User: The target is Recombinase A from Pirellulaceae, possibly just one domain of it, and the binder is a 76-residue miniprotein.

Target sequence: MSTDHHFNDPRQTIADLQQQIRSLERGTVSTEITIRKTGCLALDTMFPQQGVRPGSLVEWIESGTASGAGTLSLLIGRQVCQPMRPIFLIDPRQQLYPPSLAALGIDLSRLVLVRPTTKRDALWACEEALRSRSAGIVWAQIDHLSVTAARRLRLAVEDSESVCFLIRPHQALQQPSWAEVRLVVEPQPSHSESPRYRVSVAYSQGRTLRSTTDIQIDRHRGTIDEFSHPATKGSLLLVS

Starting binder: MLTEEEKRKILALIKLNVIEAILSGMEDDAPVSIWLAGIEVDPDPDIRIEKEAGGHLISRKRKDFDEALKRLKEKL

Folding the sequences together gives this model.
């Protein structure tokens, strides 16, 4: 029996690399929870397990142009992505720009930005990144998604450490989906340094504690906080 | 326990292998561009590796990626 391997073994497979990552994660990552928190308690309660479940598919649905679904999903994706895993962004609209992603706090060394030119290639890239089972997050802009393709994506992410975030146009609400959670994101009146959004649950596989919340992004701190409208003090004062 | 350099190398290899898998399902003449960082390689216009925004942009038809991926893996 030979004790020597090939010098310069030409094979490093995704499976071997995943095993190395799993070893690192077990040695350095808390074992407290499998559910991943978004960093915003109000948003966590809009998921049936009060956070993002590894191996899940979540849809972020635009309310219209400039709705904030893309920006919010990137910030949450950064937060829920397991350390030491790559971030795959599938951008067929060719709207993502790496310096802007860095400004959102995305570690560019973990990033792969894929810009396919057809809807077929965008869906294929998303599915293959998920099937690798090595991504922390696969984020993809998908305009149209057949029932069959949606099922393939759900199966590709199931039982993995990856999370799949699909950014869908508003019209996607009229289409069936295999997503565990579907969230609609609308912009709200805000100051330029503190963008605000309303997030609503359009669908959830299980019961959620909250169906809508308003949130605010603090650009200085890089955080997401619940925003509550001021209480109606006039009514209280009139009584007294 | 892995050093920070070993962690970066493992991450880079994962990224490149997944990119290879993605490209394998595209037609040879499909236009696609891929941006990634964390690997130092000189720009080479003959195989379309360009430096952009702190990373490397590879823009061309799917069939033109084989040499670029080989170069990137050799730098690891």
């Amino acid at each position: 029996m030979s004790t020597d391997h090939h010098f310069n073994d030409p094979r490093q497979t995704i499976a071997d690399l995943q095993q190395q990552i799993r070893s690192l994660e077990r040695g350095t990552v808390s074992t407290e929870i499998t559910i991943r928190k978004t960093g915003c308690l109000a948003l966590d309660t809009m998921f049936p397990q009060q956070g993002v479940r590894p191996g899940s598919l979540v849809e972020w649905i635009e309310s219209g142009t400039a709705s904030g679904a893309g920006t919010l999903s990137l910030l949450i994706g950064r937060q829920v992505c397991q350390p030491m895993r790559p971030i795959f962004l599938i951008d067929p609209r060719q709207q993502l720009y790496p310096p802007s992603l860095a400004a959102l706090g995305i570690d560019l060394s973990r990033l792969v930005l894929v810009r396919p030119t057809t809807k077929r290639d965008a869906l294929w890239a998303c599915e293959e990144a998920l099937r690798s089972r090595s991504a922390g997050i696969v984020w993809a802009q998908i305009d149209h998604l057949s029932v069959t393709a949606a099922r393939r994506l759900r199966l590709a992410v199931e039982d993995s450490e990856s999370v799949c975030f699909l950014i869908r146009p508003h019209q996607a609400l009229q289409q069936p989906s295999w997503a565990e959670v579907r969230l609609v994101v609308e912009p709200q009146p805000s100051h330029s340094e503190s963008p605000r959004y309303r997030v609503s649950v359009a669908y959830s596989q299980g019961r959620t504690l909250r169906s809508t919340t308003d949130i605010q992004i603090d650009r200085h701190r890089g955080t997401i906080d619940e925003f509550s409208h001021p209480a109606t003090k006039g009514s209280l004062l009139l009584v007294s | 326990m892995l050093t920070e350099e070993e962690k970066r190398k493992i991450l880079a290899l994962i990224k490149l292998n997944v990119i290879e898998a993605i490209l394998s399902g595209m037609e040879d003449d499909a236009p696609v561009s891929i941006w990634l960082a964390g690997i130092e390689v000189d720009p080479d216009p003959d195989i379309r590796i360009e430096k952009e925004a702190g990373g490397h942009l590879i823009s061309r038809k799917r069939k033109d990626f084989d040499e670029a991926l080989k170069r990137l893996k050799e730098k690891l």

What does the site look like?

Reply: All structures and binding outcomes here come from computer prediction, not laboratory measurement. The binder's first helix lies across target Pro86, Phe88 and Val112, reaching the helix that carries Trp124 and Glu128. Its first strand forms backbone hydrogen bonds with target Leu113 and Arg115, with binder Trp35 resting against target Pro98 and Leu108.

User: What does the first trial, L11I/V32M, do to the binder?

Reply: Predicted binding is unchanged, so the starting sequence remains the working design. Ile11, in the first helix, trades target Pro86 and Arg110 for Met84. The longer Met32, in the first strand, settles against target Val114, Pro116 and Asp121, which valine hardly reaches, without a net benefit.

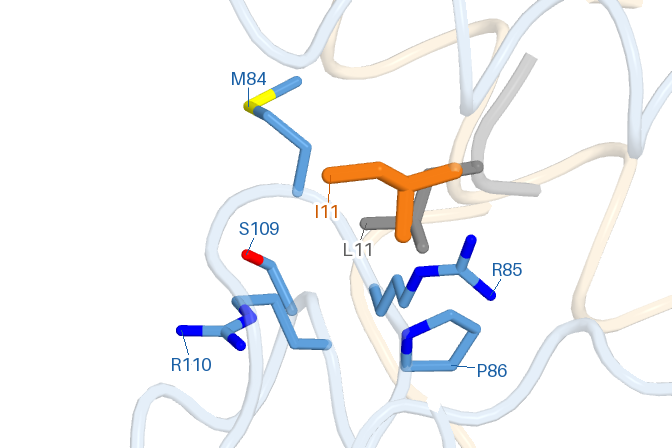
L11I is shown near target Met84, Pro86 and Arg110, with the old side chain gray, the new one orange and target residues blue. These views use one predicted model apiece and draw its polar contacts as dashes; only those that persist from model to model count as bonds in the text.

User: What about L11G/A21I/I34H?

Reply: This is a large predicted loss. Gly11 has no side chain to cover target Pro86 and Arg110, and may loosen the helix. Ile21 reaches target Pro10, Arg11 and Glu128, and His34 meets target Val114, but the binder's Ile14 and Val18 lose packing. Any of the mutations could contribute.

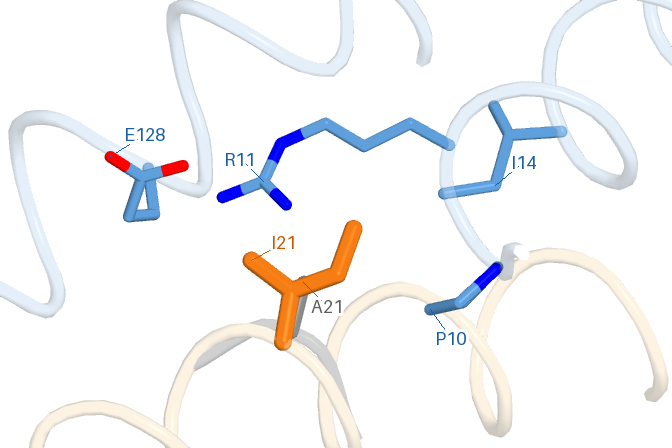
A21I is shown with target Pro10, Arg11 and Glu128.

User: And K7W/I34G?

Reply: The pair ranks far worse. Trp7, in the first helix, keeps target Met84 and adds Leu24. Position 34 only grazes the target before and after, so the contacts explain little. Glycine may destabilize the binder's strand.

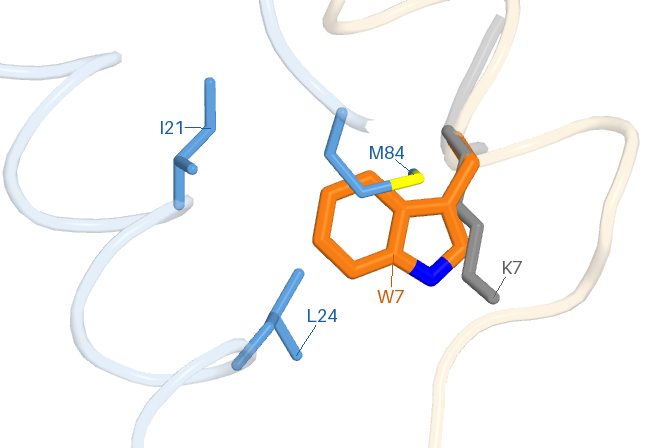
K7W is shown with target Ile21, Leu24 and Met84.

User: How does I22D/P31W fare?

Reply: It is predicted to be severely damaging, with no reliable placement of the binder. In the working design, Ile22 lies against target Ala125 and Glu128, and Pro31 against Thr117. Aspartate would put a negative charge beside target Glu128, a plausible but unisolated cause.

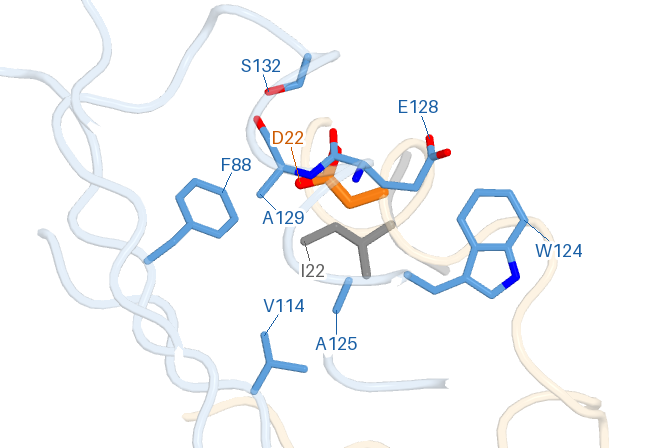
I22D is shown with target Trp124, Ala125 and Glu128.

User: What happens with A21R/M26F?

Reply: This is a predicted gain and becomes the working design. Where alanine scarcely reaches the target, Arg21 forms a salt bridge with Glu128 and touches Ser132. Phe26, in the following loop, keeps methionine's contacts with target Asp121 and Trp124. Charge pairing is an attractive explanation, though the mutations arrive together.

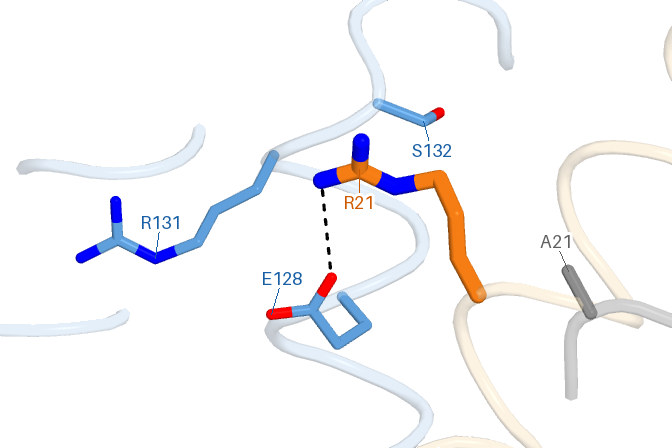
A21R is shown with target Glu128, Arg131 and Ser132.

User: What does I14L/A37Y do?

Reply: It ranks about level and is not kept. Leu14 holds target Pro86 and Ser134 while exchanging Ile21 for Ile14 and Leu17. Tyr37, in a loop, reaches target Pro98 and Leu108, but binder Trp35 leaves Leu108 and Leu111, so packing seems merely redistributed.

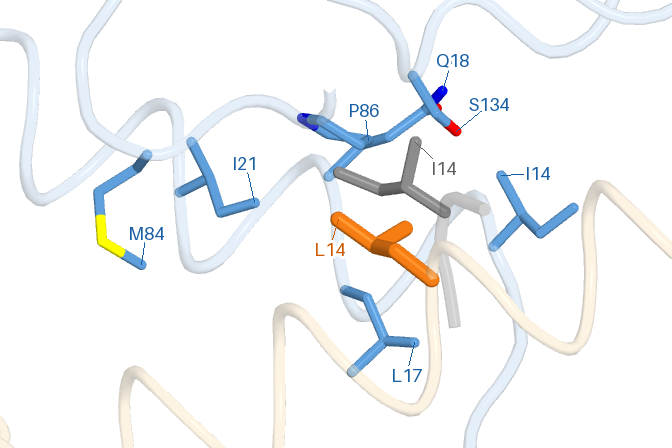
I14L is shown with target Leu17, Ile21, Pro86 and Ser134.

User: And P31L/E52I?

Reply: The pair comes out ahead in the prediction and joins the working design. Leu31 stays against target Thr117, with a backbone hydrogen bond. In the second strand, Glu52 has no stable partner, whereas Ile52 meets target Pro99, and binder Ala53 gains Pro98. Nonpolar side chains plausibly suit these proline rings.

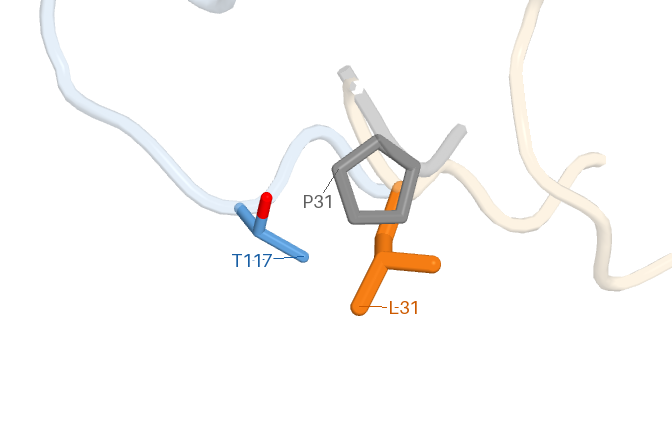
P31L is shown beside target Thr117.

User: What about K15L/V18I/I19V?

Reply: Predicted binding is reduced, so these are dropped. Lys15 hydrogen bonds to the backbone of target Ser109 and lies along Arg110; leucine gives up both, though it gains Phe88. Ile18 loses target Ala129, and the shorter Val19 draws back from Val112. This stretch of helix appears sensitive to shape as well as polarity.

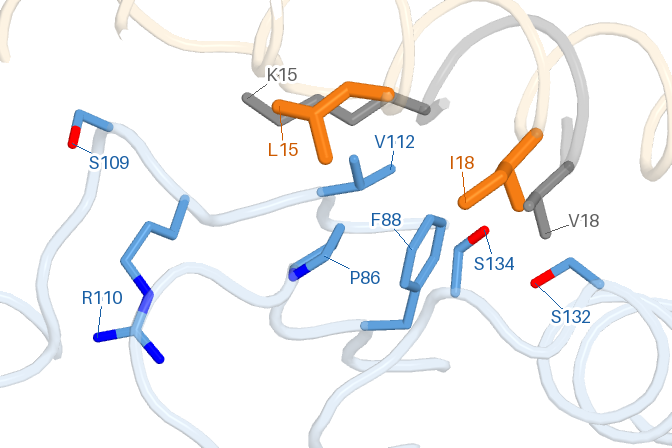
K15L and V18I are shown with target Pro86, Phe88, Ser109 and Val112.

User: How does L31E/V32A/L57D do?

Reply: It ranks far worse, and the model finds no dependable binding arrangement. Leu31 normally rests on target Thr117, while Val32 and third-strand Leu57 only brush the target. Removing these hydrophobic side chains and adding acids may undermine the binder's sheet.

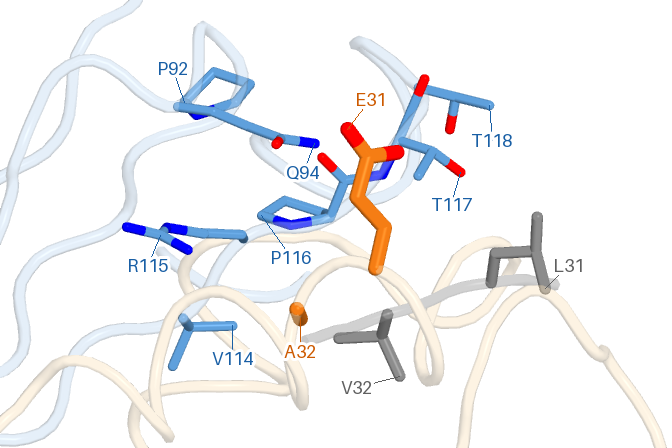
L31E and V32A are overlaid on the earlier design's pose, near target Val114, Arg115 and Thr117.

User: And N17D/W35Y?

Reply: Both together are predicted to be tolerated, leaving the working design as it is. Asp17, in the first helix, touches target Ile14 as asparagine does. Tyr35 preserves tryptophan's packing on target Pro98, Leu108, Leu111 and Leu113, and the backbone bond to Leu113. Either aromatic ring seems to suit this hydrophobic patch.

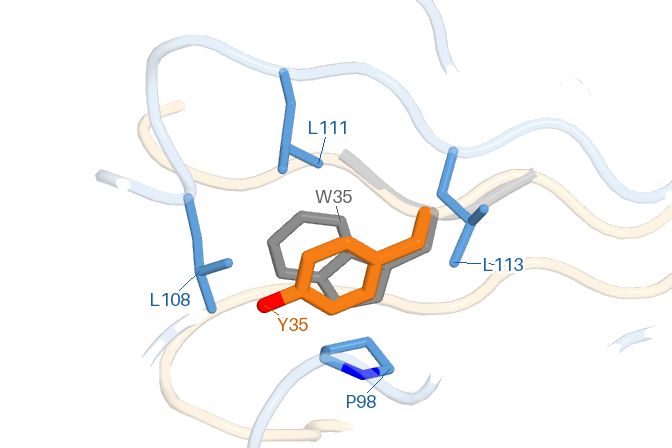
W35Y is shown with target Pro98, Leu108, Leu111 and Leu113.

User: What comes of I10W/A37I/A53Y?

Reply: The result is a large predicted loss. Trp10, in the first helix, leaves target Leu17 and spreads onto Phe7, Gln20 and Leu24. Ile37 meets target Leu108 and Ser109, and Tyr53 adds Ala102 and Leu108. However, binder Ile52 loses target Pro99, and binder Arg21 sits near the target's like-charged Arg131. The added bulk may disturb the fit.

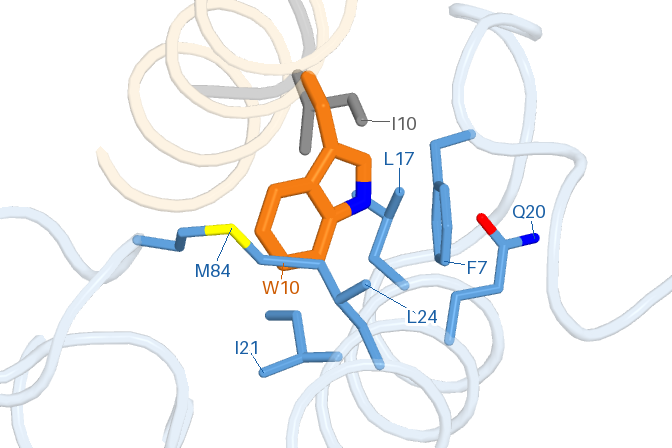
I10W is shown with target Phe7, Gln20, Ile21 and Leu24.

User: What about the reversions F26M/L31P?

Reply: Predicted binding holds steady, and they are not adopted. Met26 keeps target Asp121 but loses Pro116 and Trp124, while Pro31 matches leucine's contacts with Thr117. This suggests that A21R and E52I matter more to the earlier gains than their partners do.

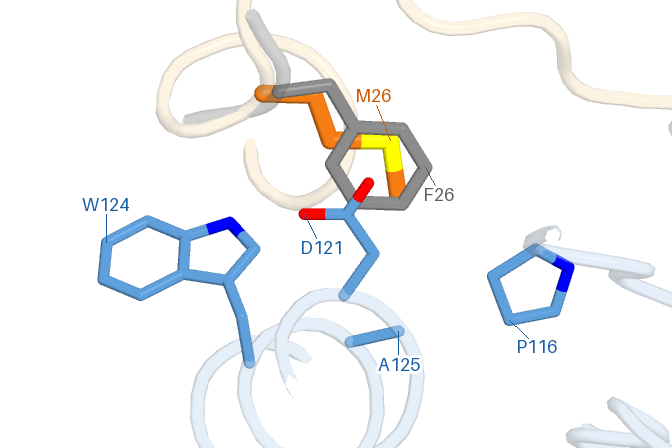
F26M is shown with target Pro116, Asp121 and Trp124.

User: And L2I/L31W?

Reply: The ranking barely moves, so the working design stands. Ile2, near the binder's N-terminus, settles on target Ile21, and Trp31 keeps the packing and backbone bond with target Thr117. Since tryptophan fits here, I22D becomes the likelier cause of the loss with I22D/P31W.

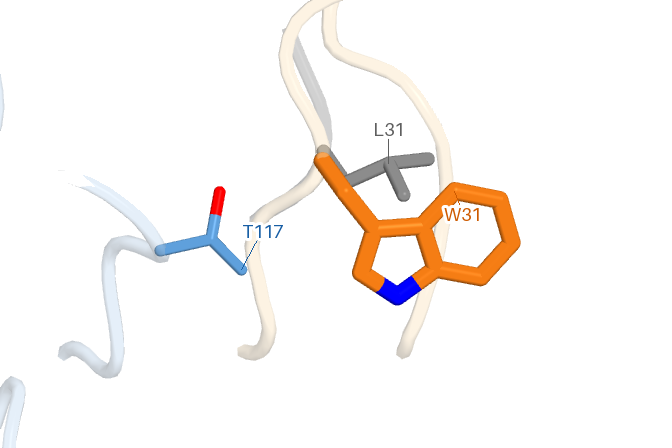
L31W is shown beside target Thr117.

User: What does E40P/I47A/F65W do?

Reply: It is predicted to be advantageous, and all three mutations enter the working design. Positions 40 and 47 lie in loops and 65 in the second helix, and none consistently touches the target before or after. Elsewhere, binder Ile19 gains target Phe88, while binder Leu31 loses its bond to Thr117. The contacts do not explain the gain; an effect on the binder's own fold is possible.

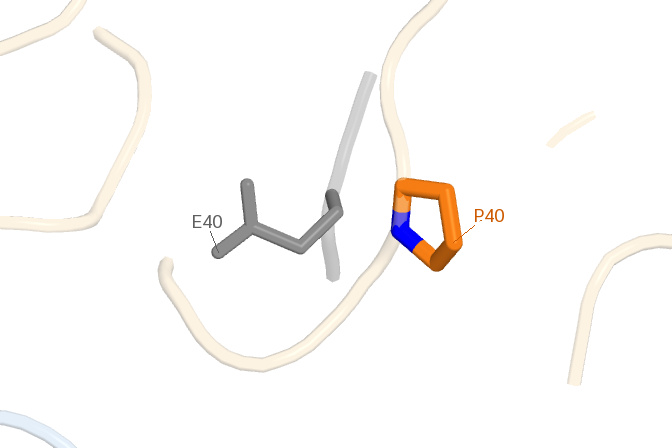
E40P is shown with no target residue close enough to draw.

User: How about F26S/L31Q/K73R?

Reply: Predicted binding is unchanged, and nothing is carried forward. Ser26 replaces phenylalanine's packing with a hydrogen bond to target Asp121, which may compensate. Gln31, like leucine here, only skims target Thr117, and position 73 in the second helix stays clear of the target.

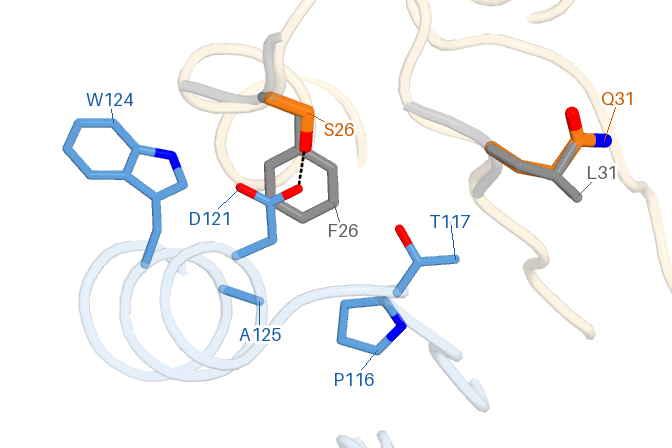
F26S and L31Q are shown with target Thr117, Asp121 and Trp124.

User: And L2F/S33Q?

Reply: The pair comes out even in the prediction and is not retained. Phe2 picks up target Gln20, where leucine has no lasting contact. Gln33 keeps serine's packing and backbone hydrogen bond with target Arg115, so the strand pairing survives the longer side chain.

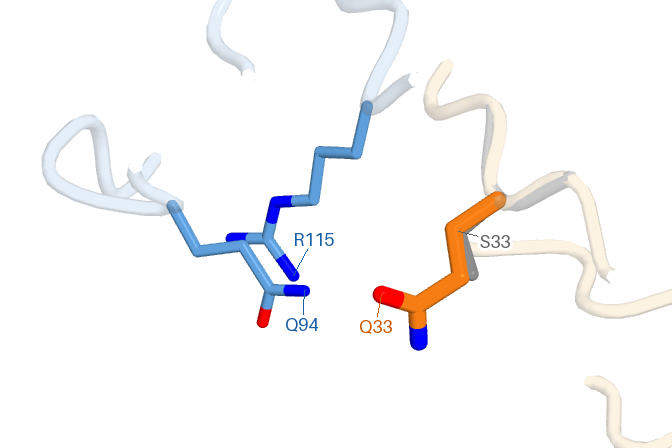
S33Q is shown with target Gln94 and Arg115.

User: What does L2M/E74D give?

Reply: There is neither a predicted gain nor a loss, and the working design stays. Met2 reaches target Ile21, while position 74, in the second helix, remains off the interface. Added contact at position 2 again seems to count for little.

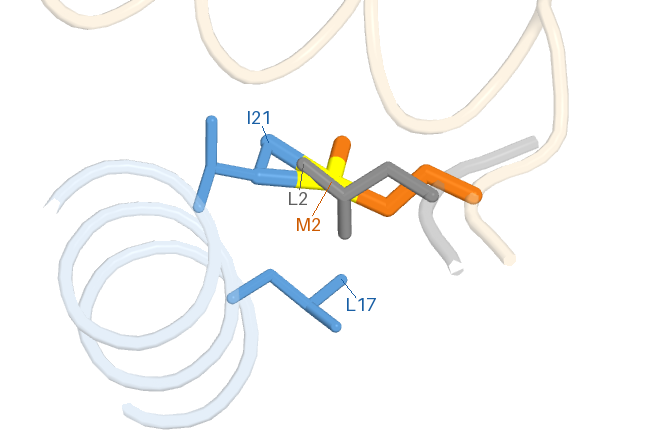
L2M is shown with target Leu17 and Ile21.

User: What about R21W/S33L/I34V?

Reply: It falls far behind in the prediction and is discarded. Trp21 hydrogen bonds to target Glu128 and meets Pro10 and Arg11, but cannot form arginine's salt bridge. The binder shifts: Leu33 pairs with target Leu113 instead of Arg115, and Val34 skims target Leu111 and Val112. Both the lost charge pair and the slipped strand may contribute.

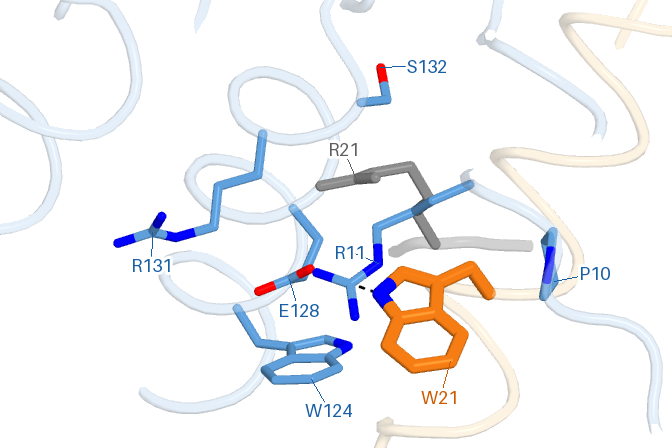
R21W is shown with target Pro10, Arg11 and Glu128.

User: Which design is best overall?

Reply: It is the one carrying A21R/M26F/P31L/E40P/I47A/E52I/F65W, which ranks far better than the start and has a confidently predicted interface.

Final binder: MLTEEEKRKILALIKLNVIERILSGFEDDALVSIWLAGIPVDPDPDARIEKIAGGHLISRKRKDWDEALKRLKEKL

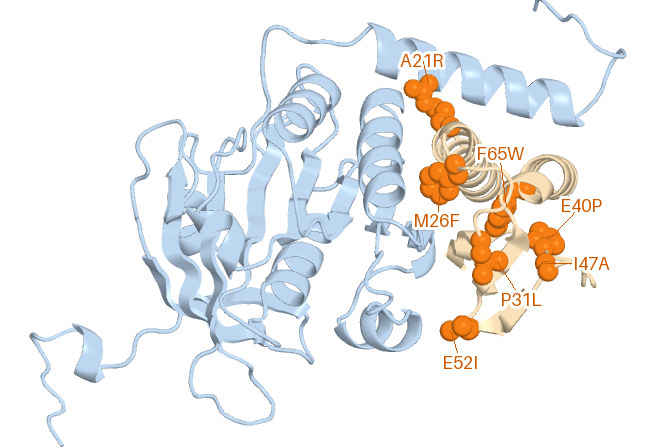
The final complex shows the target in pale blue, the binder in pale orange and side chains that differ from the start as orange spheres.

User: So what does this target want from a binder?

Reply: The predictions favor a helix with aliphatic side chains at binder positions 10, 11, 14, 18, 19 and 22, covering target Met84, Pro86, Phe88, Val112 and Ala125. They also favor Lys15 reaching the backbone of target Ser109, and Arg21 pairing with target Glu128.

Alongside, they favor a strand that pairs binder positions 33 and 35 with target Arg115 and Leu113, with tryptophan or tyrosine at 35, and nonpolar residues at 52 and 53 against target Pro98 and Pro99. Binder positions 2, 26 and 31 accept varied side chains.

The predictions caution against glycine at 11, acid at 22, large hydrophobes at 21, replacing Ile34, adding acids at 31 and 57 together, and enlarging 10, 37 and 53 at once. Each warning comes from combined mutations, so individual blame remains uncertain.